Side-chain choices for a nanobody against a DUF1330 protein

An arginine on one of the target's strands stands out at this site, offering a binder both a positive charge and a long stem to lean on. The target is a DUF1330 domain-containing protein from Gammaproteobacteria. Every structure and effect here is predicted, with no binding measurements involved.

Target: MAAYAIVDVHIFDIADYLDYQQALGPLLREAGARYLARGGEFEVFAGHMQPERLIILEFPSHDRLRQFFQGDDYQALLPQQEACCRACVIGVSGLPEPTLP

Starting nanobody: QVQLVESGGGLVQAGGSLRLSCAASGITIISYIMGWYRQAPGKERELVAGILILSNLTYYADSVKGRFTISRDNAKNTVYLQMNSLKPEDTAVYYCAAHDAGFDSSDYWGQGTQVTVSS

Predicted structure:
């Protein structure tokens, strides 16, 4: 059962952010993550959300998502992340895959 | 099909100015980090200027601060690099790039435009 990381990133240093992306990418790939949204256009239809750049990542399971974000490799990158951006990350479990007739 | 097409390069005397253009098609630049890179012979490609269009955040390499200005025209889906007070050290092929938020970013690159600054 898949799980999803919903990420909102406020970037304040472009060069450091591009370097951070290059460091993070291989780790996400090893965790089995894939993109569903990669900072494209968004609209706020209701509420007080003020996102800047929305990313949606699919993980094979909630356990894999949790292991990634609580894992040593991701945690070691947090100082580099903090140098270039502020991020909000929420993990949410997906629904069971429907059985087709 | 995504295309980034640079123009405006050429030969210029030291102290002169050039304006580079990067016309994008197949993407809307508003959703991207747009960057100007340069590569001199025998050297690695370096980022000289960048812009996150939604927030107007800009970046300049120390070697070009105060001399280069990145800008855009969203209606023309185009970014510009105004290069003033050019030095022989600025001689390079200049590339436009578009970066999304992806961590193995699907970067799009132009073919490059030559800038040559003679002393």
């Amino acid at each position: 059962m898949a799980a999803y990381a919903i990420v909102d990133v406020h970037i304040f240093d472009i060069a450091d952010y591009l370097d951070y992306q290059q460091a993070l990418g291989p780790l996400l790939r090893e965790a089995g993550a894939r993109y569903l949204a990669r900072g494209g256009e968004f609209e706020v239809f209701a509420g007080h959300m003020q996102p800047e750049r929305l990313i949606i990542l699919e993980f094979p399971s909630h356990d894999r998502l949790r292991q990634f974000f609580q894992g040593d490799d991701y945690q070691a990158l947090l100082p580099q992340q903090e140098a270039c951006c502020r991020a909000c990350v929420i993990g949410v479990s997906g629904l069971p895959e429907p059985t087709l007739p | 099909q995504v295309q980034l097409v640079e123009s405006g390069g050429g030969l210029v005397q030291a102290g002169g100015s050039l304006r580079l253009s990067c016309a994008a098609s197949g993407i809307t630049i508003i959703s991207y980090i747009m960057g100007w890179y340069r590569q001199a012979p025998g050297k690695e490609r370096e980022l000289v200027a960048g812009i996150l269009i939604l927030s107007n955040l800009t970046y300049y390499a120390d070697s070009v601060k105060g001399r280069f200005t990145i800008s855009r025209d969203n209606a023309k889906n185009t970014v510009y690099l105004q290069m003033n007070s050019l030095k022989p050290e600025d001689t390079a092929v200049y590339y436009c790039a578009a970066h999304d938020a992806g961590f193995d970013s699907s970067d799009y690159w132009g073919q490059g435009t030559q800038v040559t600054v003679s002393s």

Numbering is sequential along each chain, without an antibody scheme. That arginine is the target's R38. The nanobody's CDR3 initially lies between it and a helical stretch bearing Y17 and Q21, while CDR2 covers the target's I11 to A15. Replacements are always in the nanobody, and each mutant is compared with its parent, the best design so far.

With L54R/D100S/F103W, computed binding goes up. In CDR3, F103 lay against the target's Q21, L24, G25, L28 and Y35. The larger tryptophan reaches a hydrophobic pocket that includes V7, V9, I55, L57 and F69, plausibly burying more surface. S100 gives up the salt bridge to target R38, and R54 in CDR2 meets target F42. Their separate shares are unknown, and all three enter the new parent.

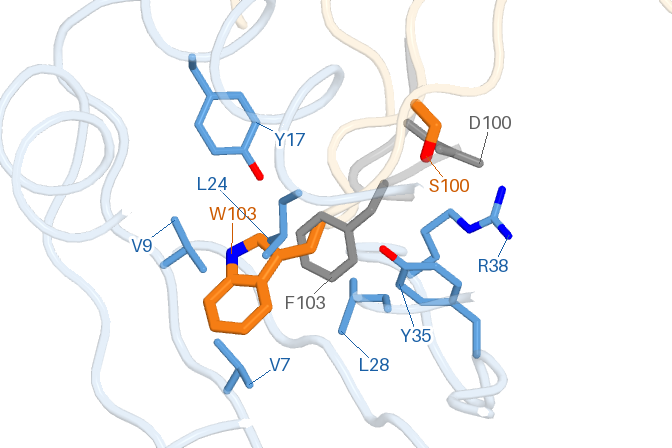
F103W and D100S with target V7, Y17, L24, L28, Y35 and R38, showing old side chains in gray, new in orange and the target in blue. Each close-up shows one of several predicted models, with close polar atoms joined by dashes; the description keeps to bonds found in a majority of the models.

L57F/G102A/D104G is predicted to bind far more weakly. The parent's D104 hydrogen-bonds to target Y35 and pairs with R38, and glycine loses both. A102 touches those residues but drops the backbone bonds to target Y17 and Q21, while F57 in CDR2 loses target I11. Any of these losses could contribute.

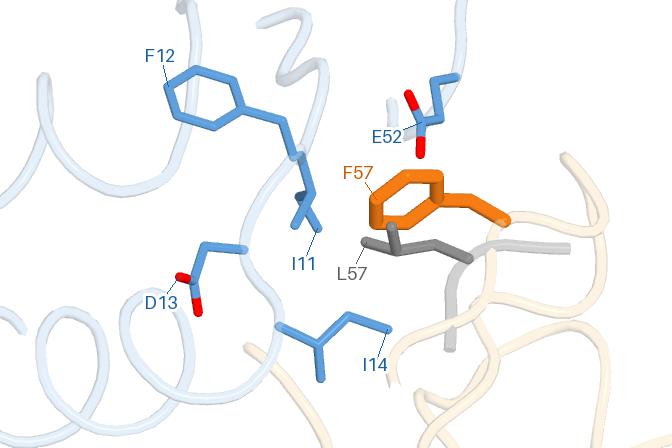
L57F beside target I11, F12 and I14.

For L52A/Y59N/G102D, computed binding falls steeply. Shortening L52 in CDR2 trades target I11 for I14, and N59 loses the tyrosine's contact with A15. D102 gains a salt bridge to target R38 but no longer bonds to Y17. The new charge pair apparently cannot offset the thinner hydrophobic cover.

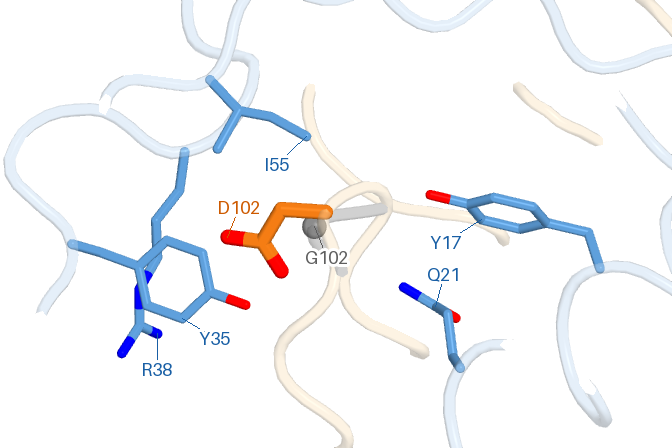
G102D among target Y17, Q21, Y35, R38 and I55.

G50W/S100D/D104Y also sends computed binding far down. No reliable pose emerges, so the new contacts are unknown. Tyrosine removes the charge that paired with target R38, and tryptophan adds bulk where a CDR2 glycine only grazed target I14.

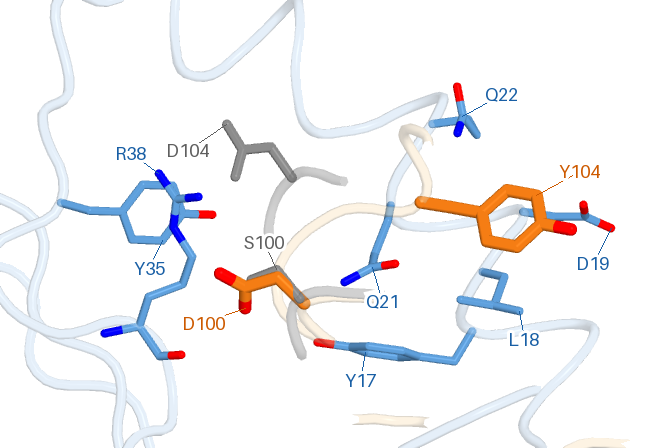
D104Y and S100D, laid onto the parent's pose, near target Q21, Y35 and R38.

L57W/D104N/S105E is predicted to bind much more weakly, again with an uncertain pose. Asparagine keeps the shape of D104 without its charge, and tryptophan may be too large for the leucine's seat on target I11, F12 and I14. Both explanations are guesses.

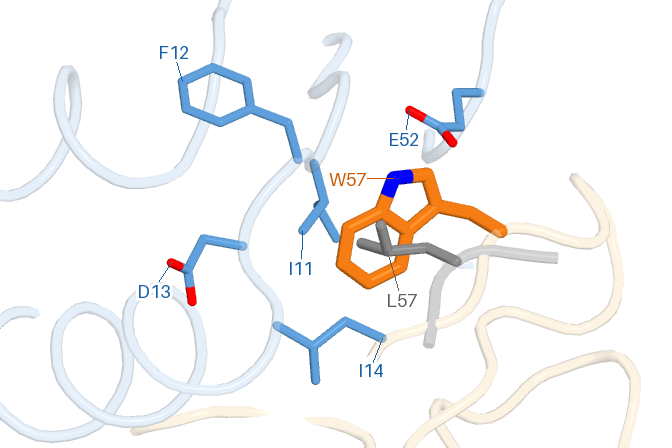
L57W near target I11, F12 and I14.

Computed binding goes down with S31A/L57F/S105R. R105 in CDR3 now rests against target Q21, and A31 in CDR1 stays marginal, as the serine was. F57 again loses target I11, suggesting that a flat ring fits this patch less well than branched leucine.

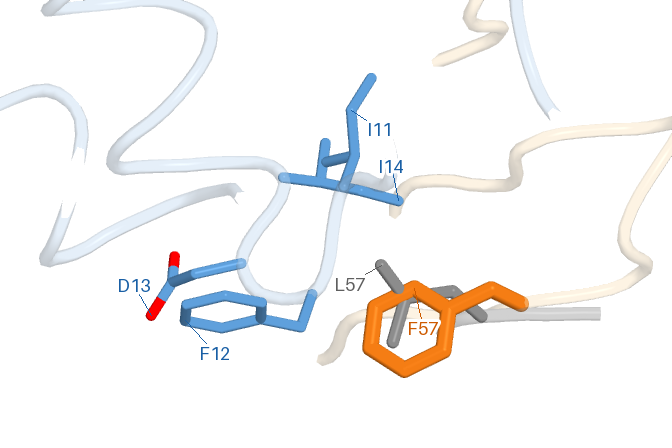
L57F with target I11, F12, D13 and I14.

The pair L57F/S105N lowers computed binding sharply. F57 misses target I11 once more, and N105 finds no lasting partner. In CDR3, G102 loses its bond to target Y17 and D104 its side-chain bond to Y35, so the disturbance seems to spread beyond the replaced residues.

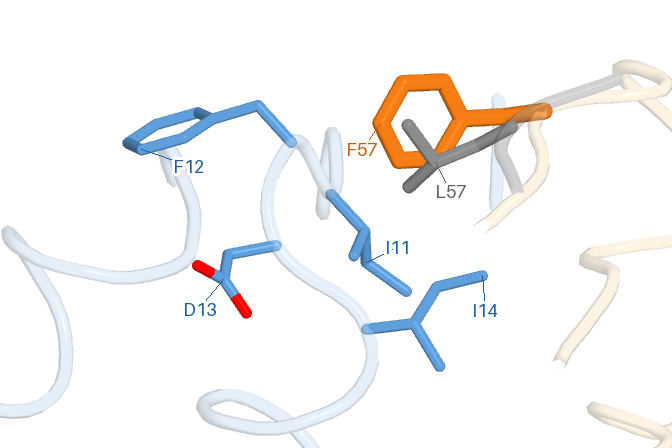
L57F against the target stretch from I11 to I14.

T58I/G102A/S105P is predicted to bind more tightly and becomes the parent. This time A102 keeps the backbone bonds to target Y17 and Q21 while its methyl group nestles against Y35, R38 and I55. Proline settles on target Q21 and Q22, which serine only brushed, and may stiffen CDR3. I58 in CDR2 remains peripheral. G102A's earlier poor showing may therefore reflect its companions.

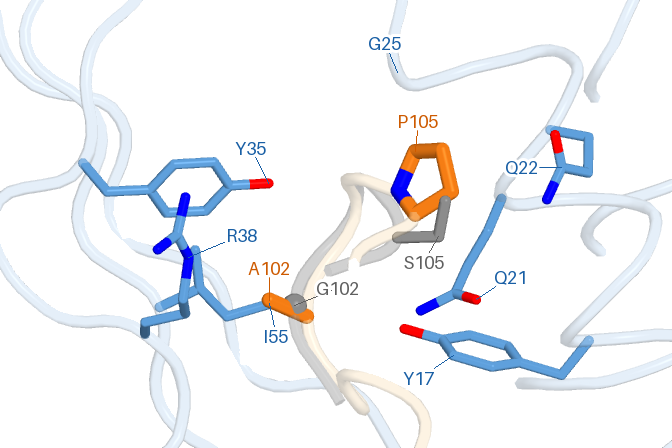
G102A and S105P with target Y17, Q21, Q22, Y35, R38 and I55.

I53V/S55T/S106I leaves computed binding about level, so the parent stays. I106 in CDR3 gains contact with target R38, but T55 in CDR2 merely touches target E52 where serine hydrogen-bonded. Position 53 stays off the interface. Gains and losses may cancel.

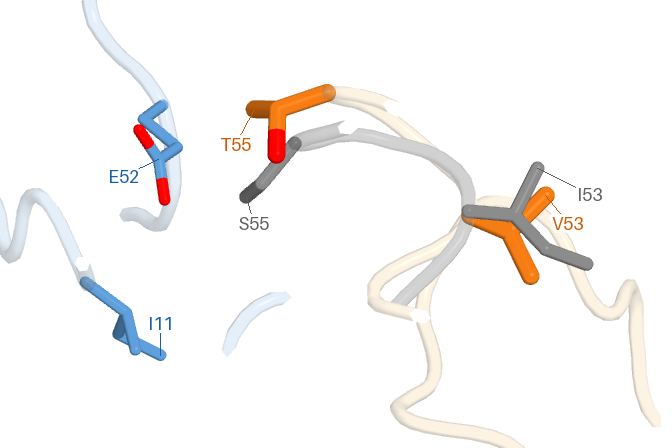
S55T and I53V near target I11 and E52.

With S31R/L57E/D104E, computed binding drops a long way. The longer E104 pairs with target R29 instead of R38 and loses the side-chain bond to Y35. E57 puts a charge on a hydrophobic patch, losing target I11 and D13, and R31 makes only glancing contact. Keeping an acid at 104 does not rescue this combination.

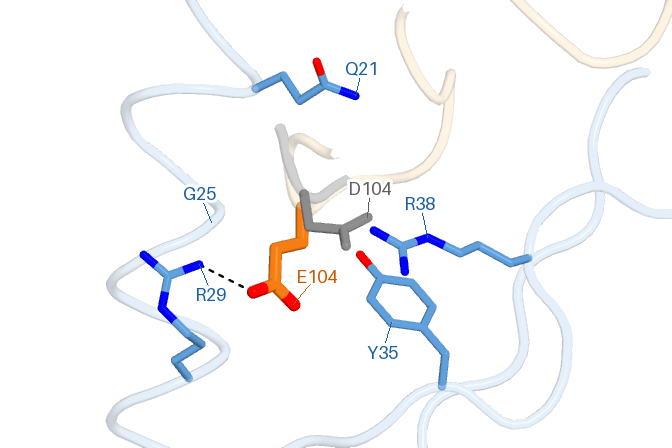
D104E among target R29, Y35 and R38.

N56G/D107S is predicted to bind about as well as the parent and is not kept. Neither position, in CDR2 and CDR3 respectively, engages the target before or after, which fits the result.

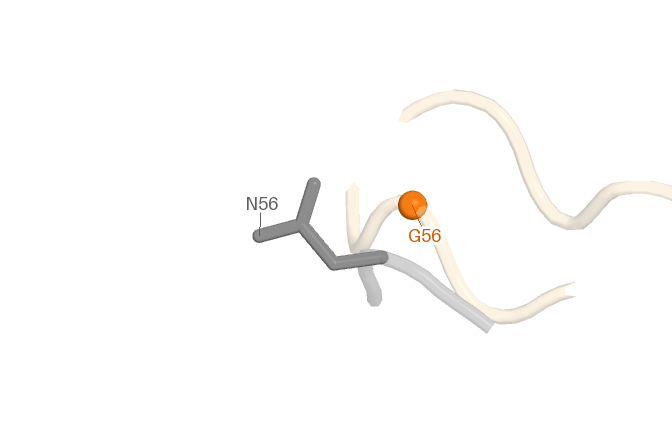
N56G, with no target residue close enough to draw.

L52Y/R54L/P105T likewise leaves computed binding essentially unchanged, and the parent stands. Y52 keeps the leucine's contacts and adds a hydrogen bond to target R53. L54 removes a positive charge near that arginine, but forfeits the bonds R54 makes in this parent to the backbone of target G39 and G40. T105 retains only target Q22. It looks like an even trade.

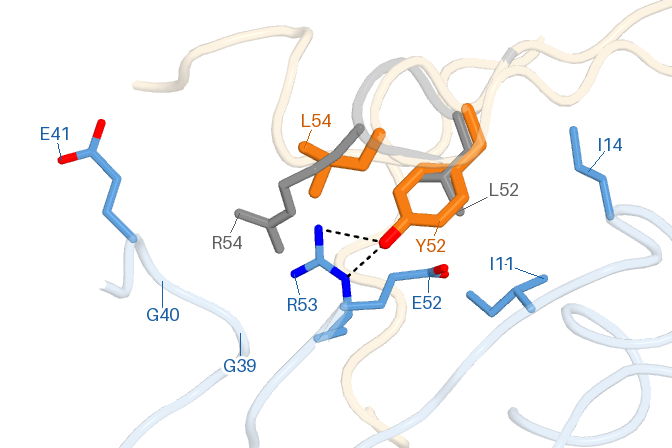
L52Y and R54L with target I11, I14, G39, G40 and R53.

S31L/S106I raises computed binding, and both replacements are carried forward. Neither serine held the target. Now L31 lies against target G40 and E41, where glycine leaves the backbone accessible, and I106 leans on R38. Since S106I also appeared in a neutral mutant, leucine may matter more, but neither is tested alone.

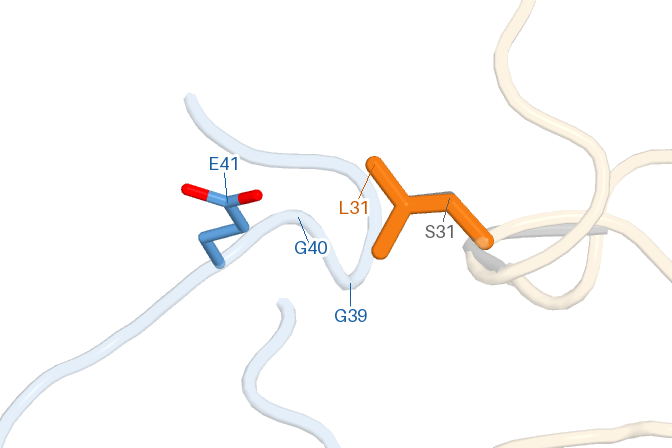
S31L beside target G39, G40 and E41.

Y59K/S100R is predicted to bind far more weakly. K59 keeps target I14 and A15 and adds a salt bridge to D13, while R100 adds a bond to the backbone of target R38. However, R54 loses its hold on target G39 and G40. Crowding another arginine beside R38 may be costly, though the contacts alone do not explain so large a drop.

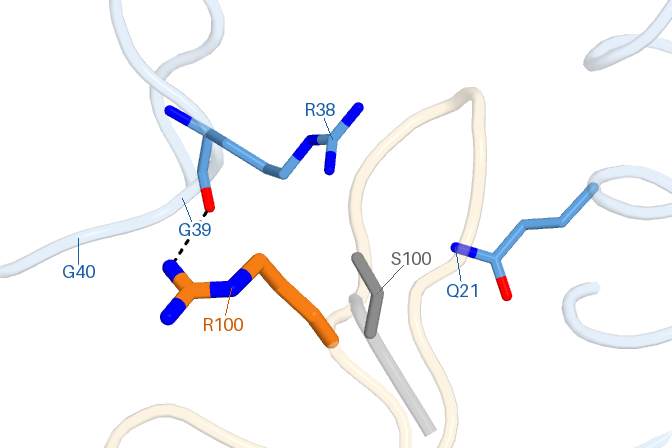
S100R near target Q21, R38, G39 and G40.

Computed binding declines with L31G/R54A/I106E. Glycine gives up target G40 and E41, and alanine cannot make the arginine's bonds to the G39 and G40 backbone. E106 forms a salt bridge with target R38, which apparently does not repay releasing that loop.

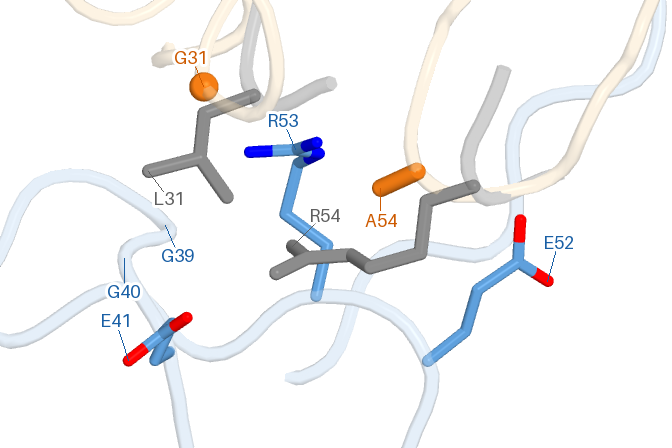
R54A and L31G with target G39, G40, E41 and R53.

I30S/I53V makes no real difference to computed binding and is not adopted. Neither position, in CDR1 and CDR2, has a lasting contact in either form, although the nearby S55 loses its bond to target E52.

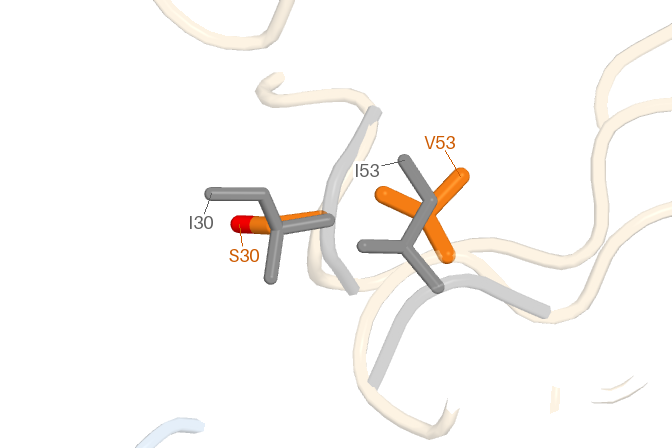
I30S and I53V, with no target residue within drawing range.

The best design overall carries S31L/L54R/T58I/D100S/G102A/F103W/S105P/S106I. Its modelled interface is confident, and it is predicted to bind far more tightly than the start.

Final nanobody: QVQLVESGGGLVQAGGSLRLSCAASGITIILYIMGWYRQAPGKERELVAGILIRSNLIYYADSVKGRFTISRDNAKNTVYLQMNSLKPEDTAVYYCAAHSAAWDPIDYWGQGTQVTVSS

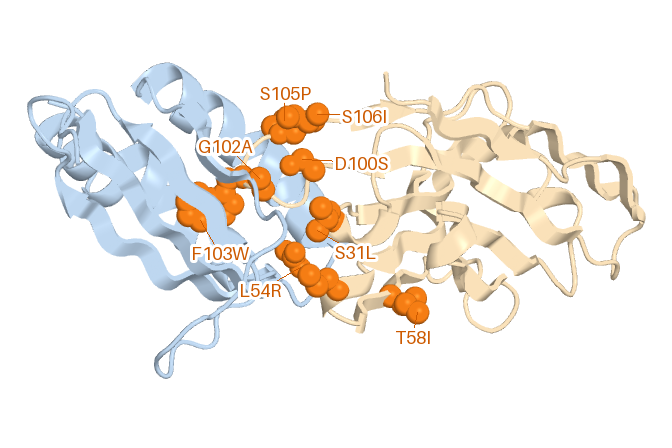
The final complex, with the target pale blue, the nanobody pale orange and side chains that differ from the start as orange spheres.

The predictions favor a CDR3 that puts a large aromatic, W103, into the pocket lined by target V7, L24, L28, I55, L57 and F69. Before it, small residues at 100 to 102 let the backbone bond to target Y17 and Q21. After it, D104 supplies a short acid for target Y35 and R38, with P105 and I106 adding nonpolar contact. In CDR2 they favor leucine at 57 and tyrosine at 59 over the target's I11 to A15, and leucine or tyrosine at 52. L31 and R54 hold the target's G39 to E41 loop, while positions 30, 53, 56 and 107 appear tolerant.

The changes to avoid are aromatic or acidic residues at nanobody position 57, any tested substitute for D104, and new charges bought at the expense of existing contacts. Mutants with these all lower computed binding, though always alongside other replacements, so the evidence is a recurring pattern that does not single out any one residue.